# Fitting a helical minibinder to EspC

A lone tryptophan sits among the helices of Nocardia's excreted virulence factor EspC, in a long stretch of largely nonpolar surface. The starting design, an 84-residue minibinder, laid two helices along this stretch and touched the tryptophan with both.

Target sequence: MLFEPESVLGMARTIEPATEAMRDHAKRIAEVGFDPSHAGQDYLDQGQKLAVGVNGIVTMLNSWSDASGATVDALRQVVAATSTADERNRAGIEGAEA

Starting binder: NPPPGSPAGRRQRRARMKIARKLRKLIRGLDKLERVEKKLHGIFKKYRDGYGDWADKLLKDFEETLKTFKLMRKVHKALIKAYQ

This is the structural model for those sequences.
């Protein structure tokens, strides 16, 4: 099993601001306050479908962002526990050089 | 790293596999989000003549979100490969 803690932590650091960007996307989309009538009277039926879709996207973006944040947190905890164990083992090995 | 056959080593391996499974689930979620957003983007674009400034704001936000999906998909796939 190939596991590179620094590379994985670097990717986690990349995910975090992108996850916040997704929360910001959801917030801006919700703040538009889309209403079926925004599509105009000739497009009211499509406006209703769009309103449902827009609200659904906001919900999905926030749900995905929550799951992403929780997964990154779990990833960091596993990496930290592995690194702590590796540091103890390395300290024992390095002490043998004397 | 604890020895792979030890109880601690088995717990670490299970935790890593669990994270890999969560990462795959997140990628499937991105795929679903991308499909829904592309449909909405196409509808907004097709009927743009009936829209005002609010439509332009939504289209811009959708396009930026799709770019973020590309990055997140790429990074999550790289993470899965590092775990498996």

Each variant was made from the best design so far and compared with it. The structures and binding effects, however plausible, were computed rather than measured. Mutations are always in the binder, and target residues are identified as such.

## N1R and Y47F

The N1R/Y47F variant was predicted to bind about as strongly as the starting design. Binder R1 kept a backbone hydrogen bond to target D86, a bond that needs no particular side chain. In helix 1, Y47 had only grazed target Q46, whereas F47 rested against target Y43 and Q46. The extra contact brought no evident benefit, and neither mutation was kept.

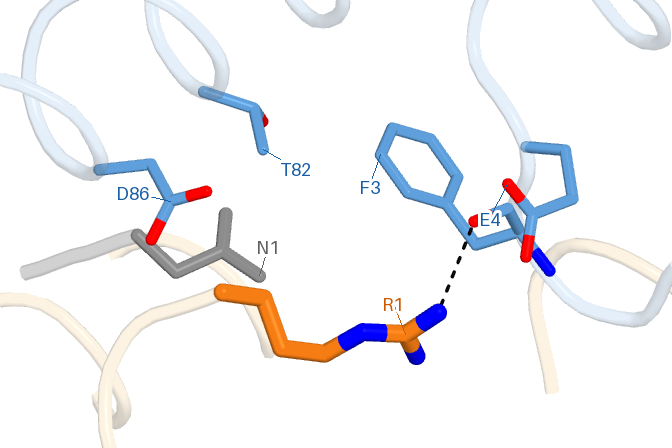
N1R near target F3, E4, T82 and D86, with the old side chain gray, the new one orange and target residues blue. Each close-up shows one of several predicted models, with close polar atoms joined by dashes; only those that persist from model to model count as bonds in the text.

## L26Y and W54E

Together, L26Y and W54E severely compromised the predicted affinity. Binder L26 had nestled among target W64, A67, S68 and T71, while W54, in helix 2, had covered target loop residues F34, H38 and A39. The variant could not be placed reliably on the target, so there were no new contacts to show which mutation did the damage. Both were dropped.

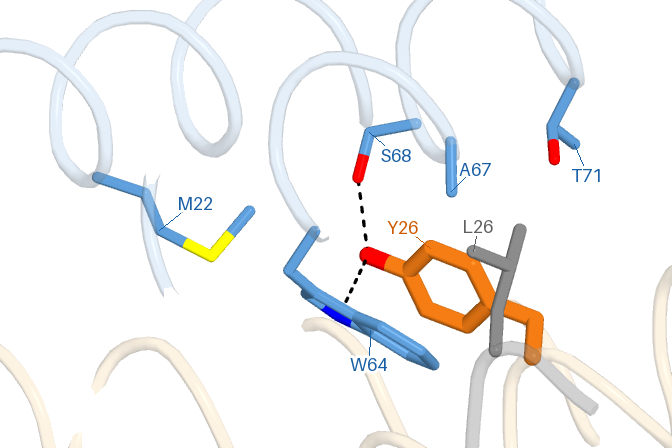
L26Y with target M22, W64, A67, S68 and T71.

## F69I

Introduced into helix 2, F69I was an improvement for modelled binding. The phenylalanine had touched target M22 and L61, and the smaller isoleucine kept only M22. Farther away, binder Y51 gained contact with target F34 and hydrogen bonds to the backbone of target Y43 and G47. Removing bulk may have let the helices settle differently. F69I was carried forward.

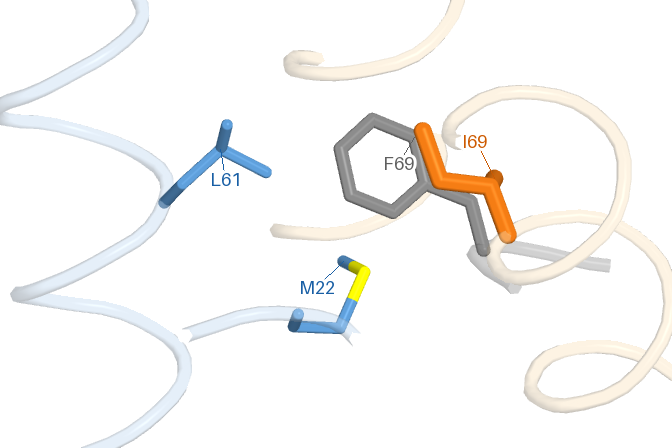
F69I beside target M22 and L61.

## L26I

The L26I variant was predicted to bind far less strongly than the best design so far. Isoleucine still met target W64, A67 and S68 but no longer reached T71, and binder Y51 lost its hydrogen bonds to the target backbone. Isoleucine branches closer to the main chain than leucine does, a shape that may fit poorly here. L26 stayed.

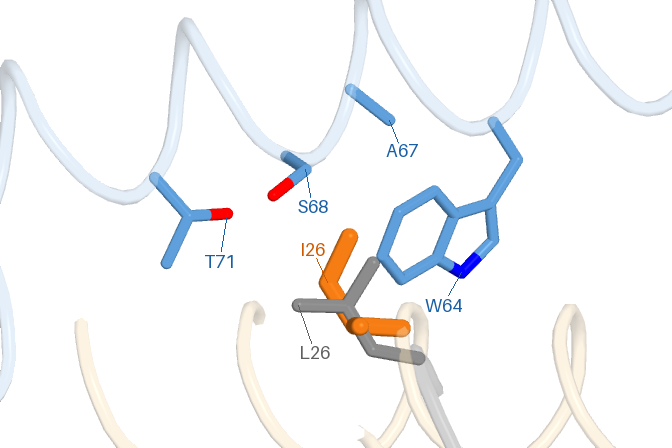
L26I among target W64, A67, S68 and T71.

## F44M

Placed in helix 1, F44M lowered the computed affinity. The aromatic ring had spanned target F34, L50 and V54, while methionine reached only L50. A slim, flexible chain probably could not bridge the target's loop and helix as the broad ring had, and F44 was retained.

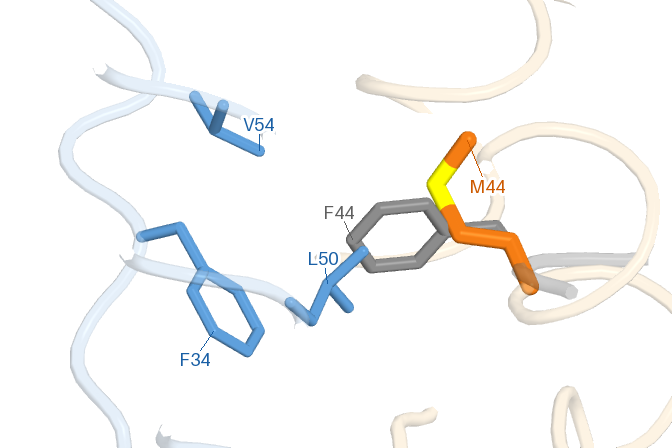
F44M with target F34, L50 and V54.

## G9M

G9M, early in helix 1, was a large setback for predicted binding. Neither glycine nor methionine made lasting contact with the target, yet the binder shifted, separating its Y47 from target Q46 and its Y51 from target Y43. The local contacts did not explain that shift. Glycine stayed.

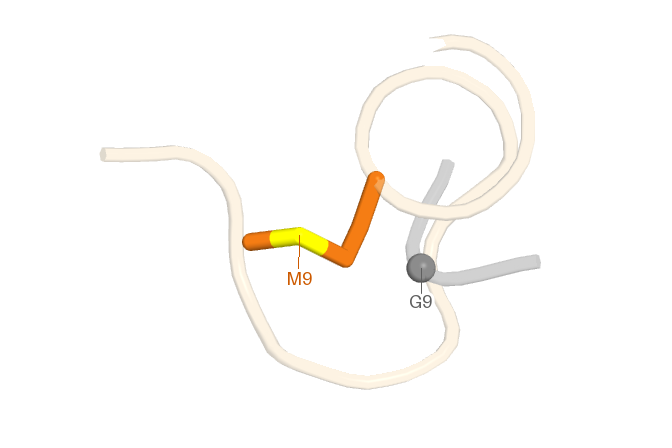
G9M, with no target residue near enough to draw.

## L40W and L79F

The L40W/L79F variant was expected to bind less strongly than the best design so far. Binder W40 added target K49 and L50 to leucine's contacts with G53 and I57, and F79 extended beyond target M11 to T14 and I15. However, binder I43 lost target L50, and Y51 lost a hydrogen bond to target Y43. One or both larger rings may have disturbed the surrounding fit, and the pair was discarded.

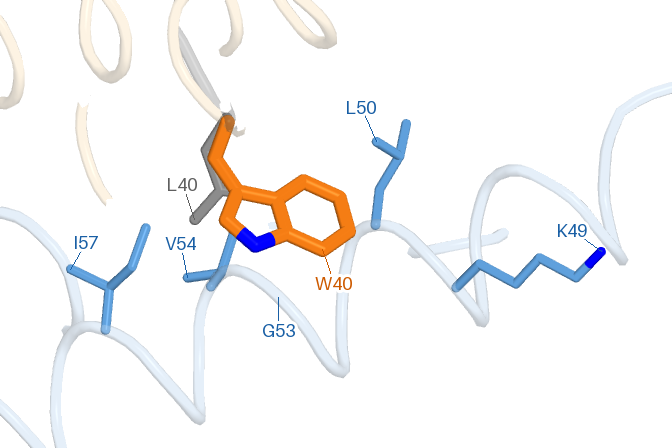
L40W against target K49, L50, G53, V54 and I57.

## I19W

Introduced into helix 1, I19W sharply reduced the modelled affinity. Isoleucine had touched target F3, A74 and L75. Tryptophan gave up target F3 and picked up T71 and V78, while binder Y51 again lost its bonds to the target backbone. The bulky ring may have nudged the whole helix, so that more local contacts came at a cost elsewhere. I19 remained.

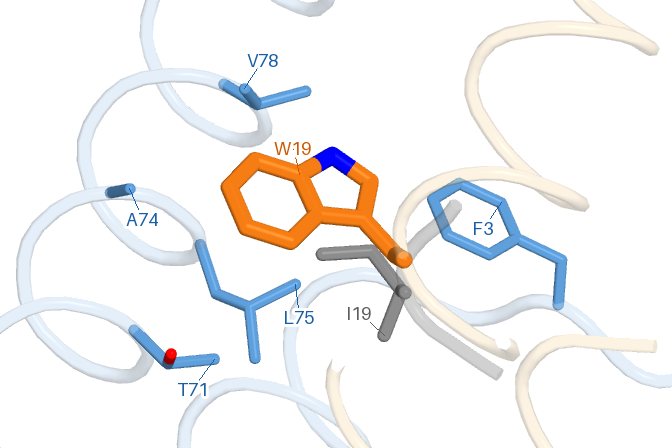
I19W with target F3, T71, A74, L75 and V78.

## E37I

E37I, in helix 1, was a gain for predicted binding. Both side chains lay against target I57, but isoleucine offered that nonpolar neighbor a hydrocarbon in place of a charge, probably a better match. Binder L40 also gained target V54, and F62 gained target I57. Binder Y51 lost its hydrogen bond to target Y43, suggesting that this bond was dispensable. E37I joined F69I.

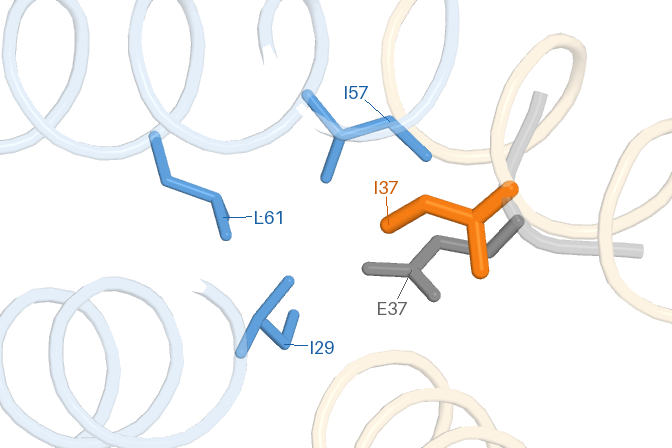
E37I near target I29, I57 and L61.

## W54Q and M72N

The W54Q/M72N variant was predicted to bind more strongly than the best design so far. Binder Q54 kept tryptophan's contact with target F34, let go of H38 and formed a hydrogen bond to the backbone of target D35. Where M72 had simply touched target A18, N72 also bonded to its backbone and reached target W64.

Amide side chains can pair with exposed backbone groups without bringing in a charge, which may explain the gain. Neither mutation was tested alone, and both were carried forward.

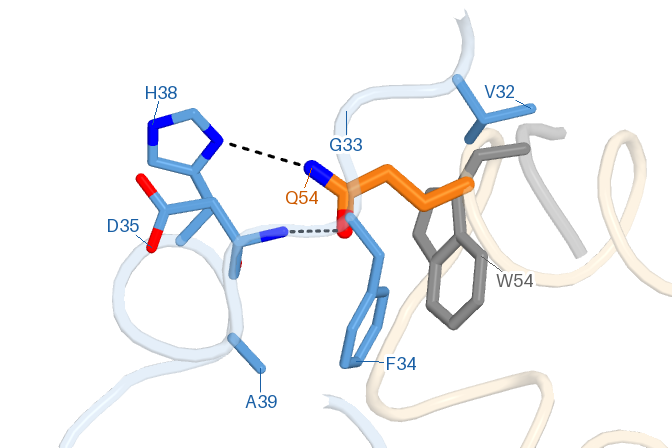
W54Q beside target V32, G33, F34, D35, H38 and A39.

## G50V and V75L

Added together, G50V and V75L improved the computed affinity. Binder G50 had scarcely brushed target A39, whereas valine supplied a side chain to set against target Y43, and neighboring Y51 gained target Q46. In helix 2, L75 met target T14 and I15 just as valine had. The new nonpolar contact at position 50 is a plausible cause, but leucine may also have fitted more snugly. Both were kept.

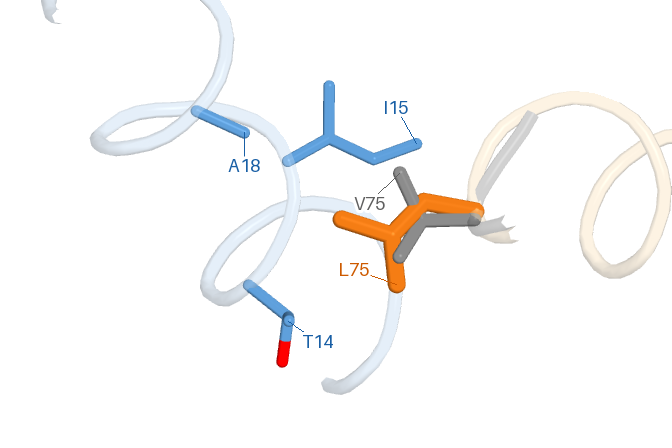
V75L with target T14, I15 and A18.

## L26E

In the models, the L26E variant seemed to bind about as strongly as the best design so far. Glutamate lost target A67 but held on to W64 and S68, and it replaced leucine's packing against target T71 with a hydrogen bond. That bond may have offset the cost of placing a charge in the interface. Unlike isoleucine in the earlier variant, both side chains reached target T71. Leucine stayed.

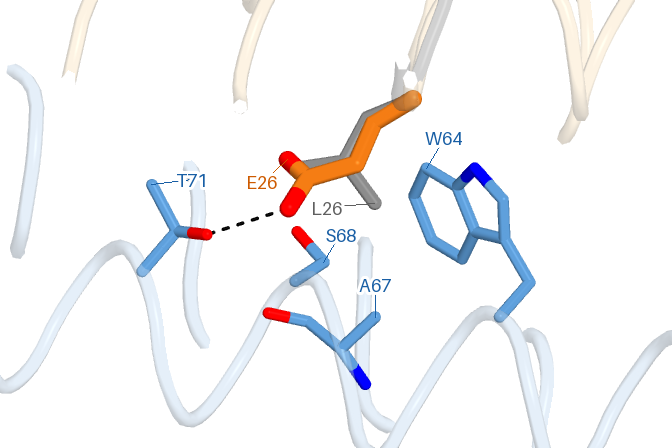
L26E among target W64, A67, S68 and T71.

## L30I and I43M

Introduced into helix 1, L30I and I43M conserved the predicted affinity. Binder I30 added target M22 to the existing contact with W64, and M43 took over isoleucine's place against target L50. Meanwhile, binder L33 lost target W64, and Y51 traded target Q46 for H38. Gains and losses may have cancelled out, and the pair was set aside.

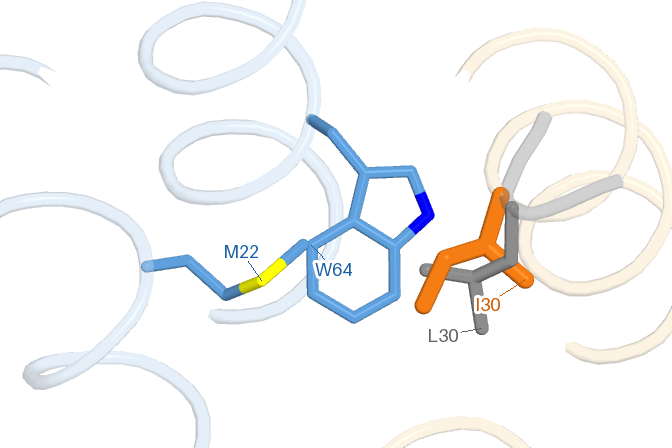
L30I beside target M22 and W64.

## L40K and L58F

L40K with L58F was a neutral change for modelled binding. Lysine lost target V54 but still lay against G53 and I57, presumably using the hydrocarbon part of its side chain. In helix 2, F58 added target I29 to leucine's contacts with V32, F34 and V54, while binder Q54 lost its bond to target D35. Neither mutation was adopted.

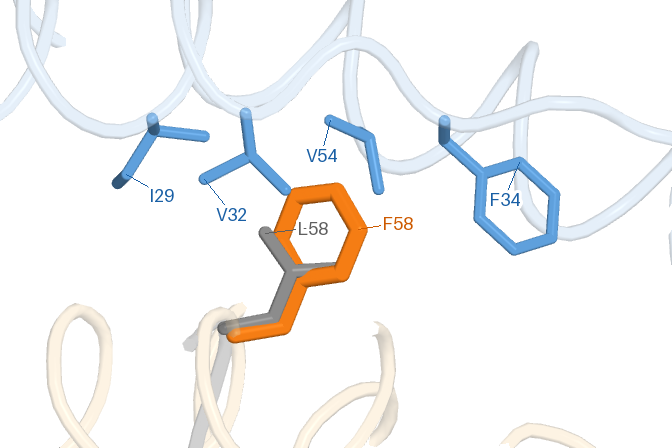
L58F with target I29, V32, F34 and V54.

## D61L and Y83L

The D61L/Y83L variant was expected to bind about as well as the best design so far. Binder L61 kept aspartate's contacts with target R28 and I29 and added V32. Near the binder's end, Y83 had spanned target F3, V8 and L75, but leucine reached only V8. New contacts from binder N1 and Q12 to target F3 may have helped compensate. The pair was not kept.

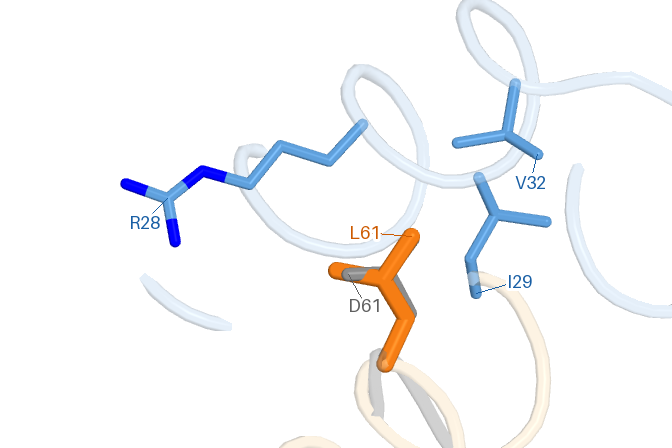
D61L near target R28, I29 and V32.

## I37M and D61E

Together, I37M and D61E left the computed affinity about the same. Methionine preserved the nonpolar contact with target I57. Glutamate, longer than aspartate, stayed against target R28 and I29 and added a salt bridge to R28. Any benefit may have been offset as binder L40 and L58 lost target V54 and Q54 lost its bond to target D35. I37 and D61 remained.

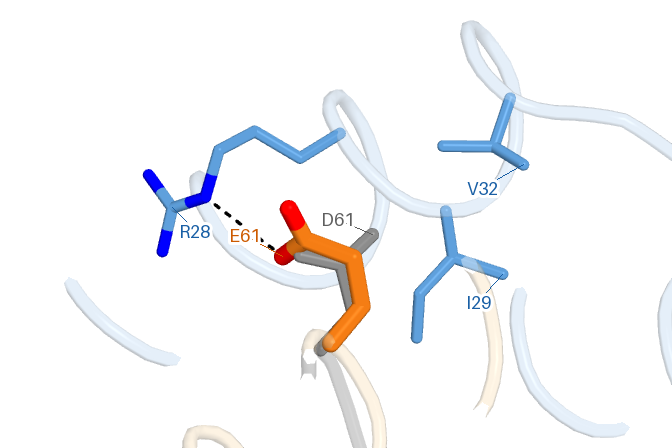
D61E near target R28, I29 and V32.

## N1Q and L33Y

Introduced into this binder, N1Q and L33Y were neutral for predicted binding. Binder Q1 lost the backbone hydrogen bond to target D86 and only skimmed the surface. Y33 kept leucine's contacts with target M60 and W64 but lost L61, and binder K32, V36 and L40 also shed contacts. Why these losses cost so little was unclear, and neither mutation was retained.

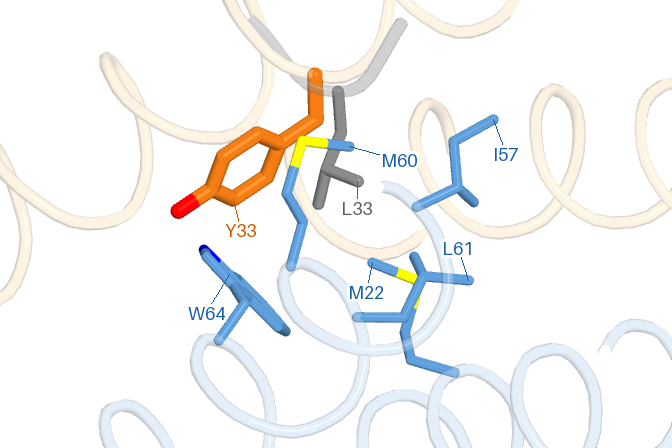
L33Y with target M22, I57, M60, L61 and W64.

## E37I, G50V, W54Q, F69I, M72N and V75L together

The best design overall combined these six mutations. It had a confidently modelled interface and was predicted to bind far better than the start.

Final binder: NPPPGSPAGRRQRRARMKIARKLRKLIRGLDKLERVIKKLHGIFKKYRDVYGDQADKLLKDFEETLKTIKLNRKLHKALIKAYQ

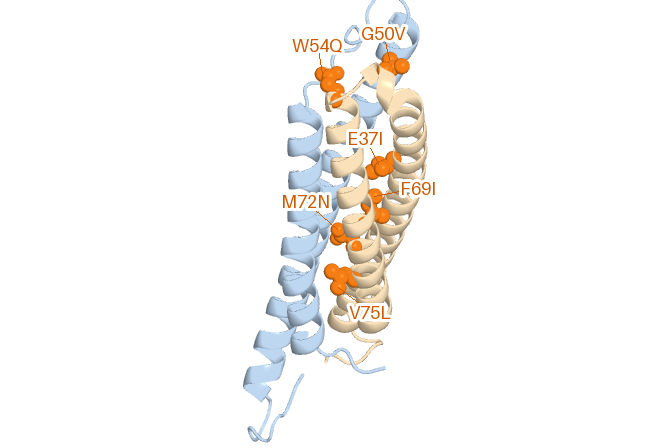
The final complex, with the target pale blue, the binder pale orange and side chains that differ from the start as orange spheres.

## What EspC wants from a binder

The predictions favored a largely nonpolar face on helix 1, with L26, L30 and L33 around target W64, an uncharged, hydrophobic residue at 37 against target I57, and an aromatic ring at 44 bridging target F34, L50 and V54. Binder position 26 did best with leucine or glutamate, both of which reached target T71.

On helix 2, they favored isoleucine over phenylalanine at 69, beside target M22, and the amide pair Q54 and N72, bonded to the target backbone. Modestly larger nonpolar side chains at binder positions 50 and 75 also helped as a pair, facing target Y43 and target T14 and I15 respectively.

The models argued against methionine at binder positions 9 and 44, tryptophan at 19, isoleucine at 26, and the pairs L26Y/W54E and L40W/L79F. Larger rings often touched more of the target without improving predicted binding, so the designs to aim for have moderately sized nonpolar side chains along the target's helices and neutral polar groups where its backbone is within reach.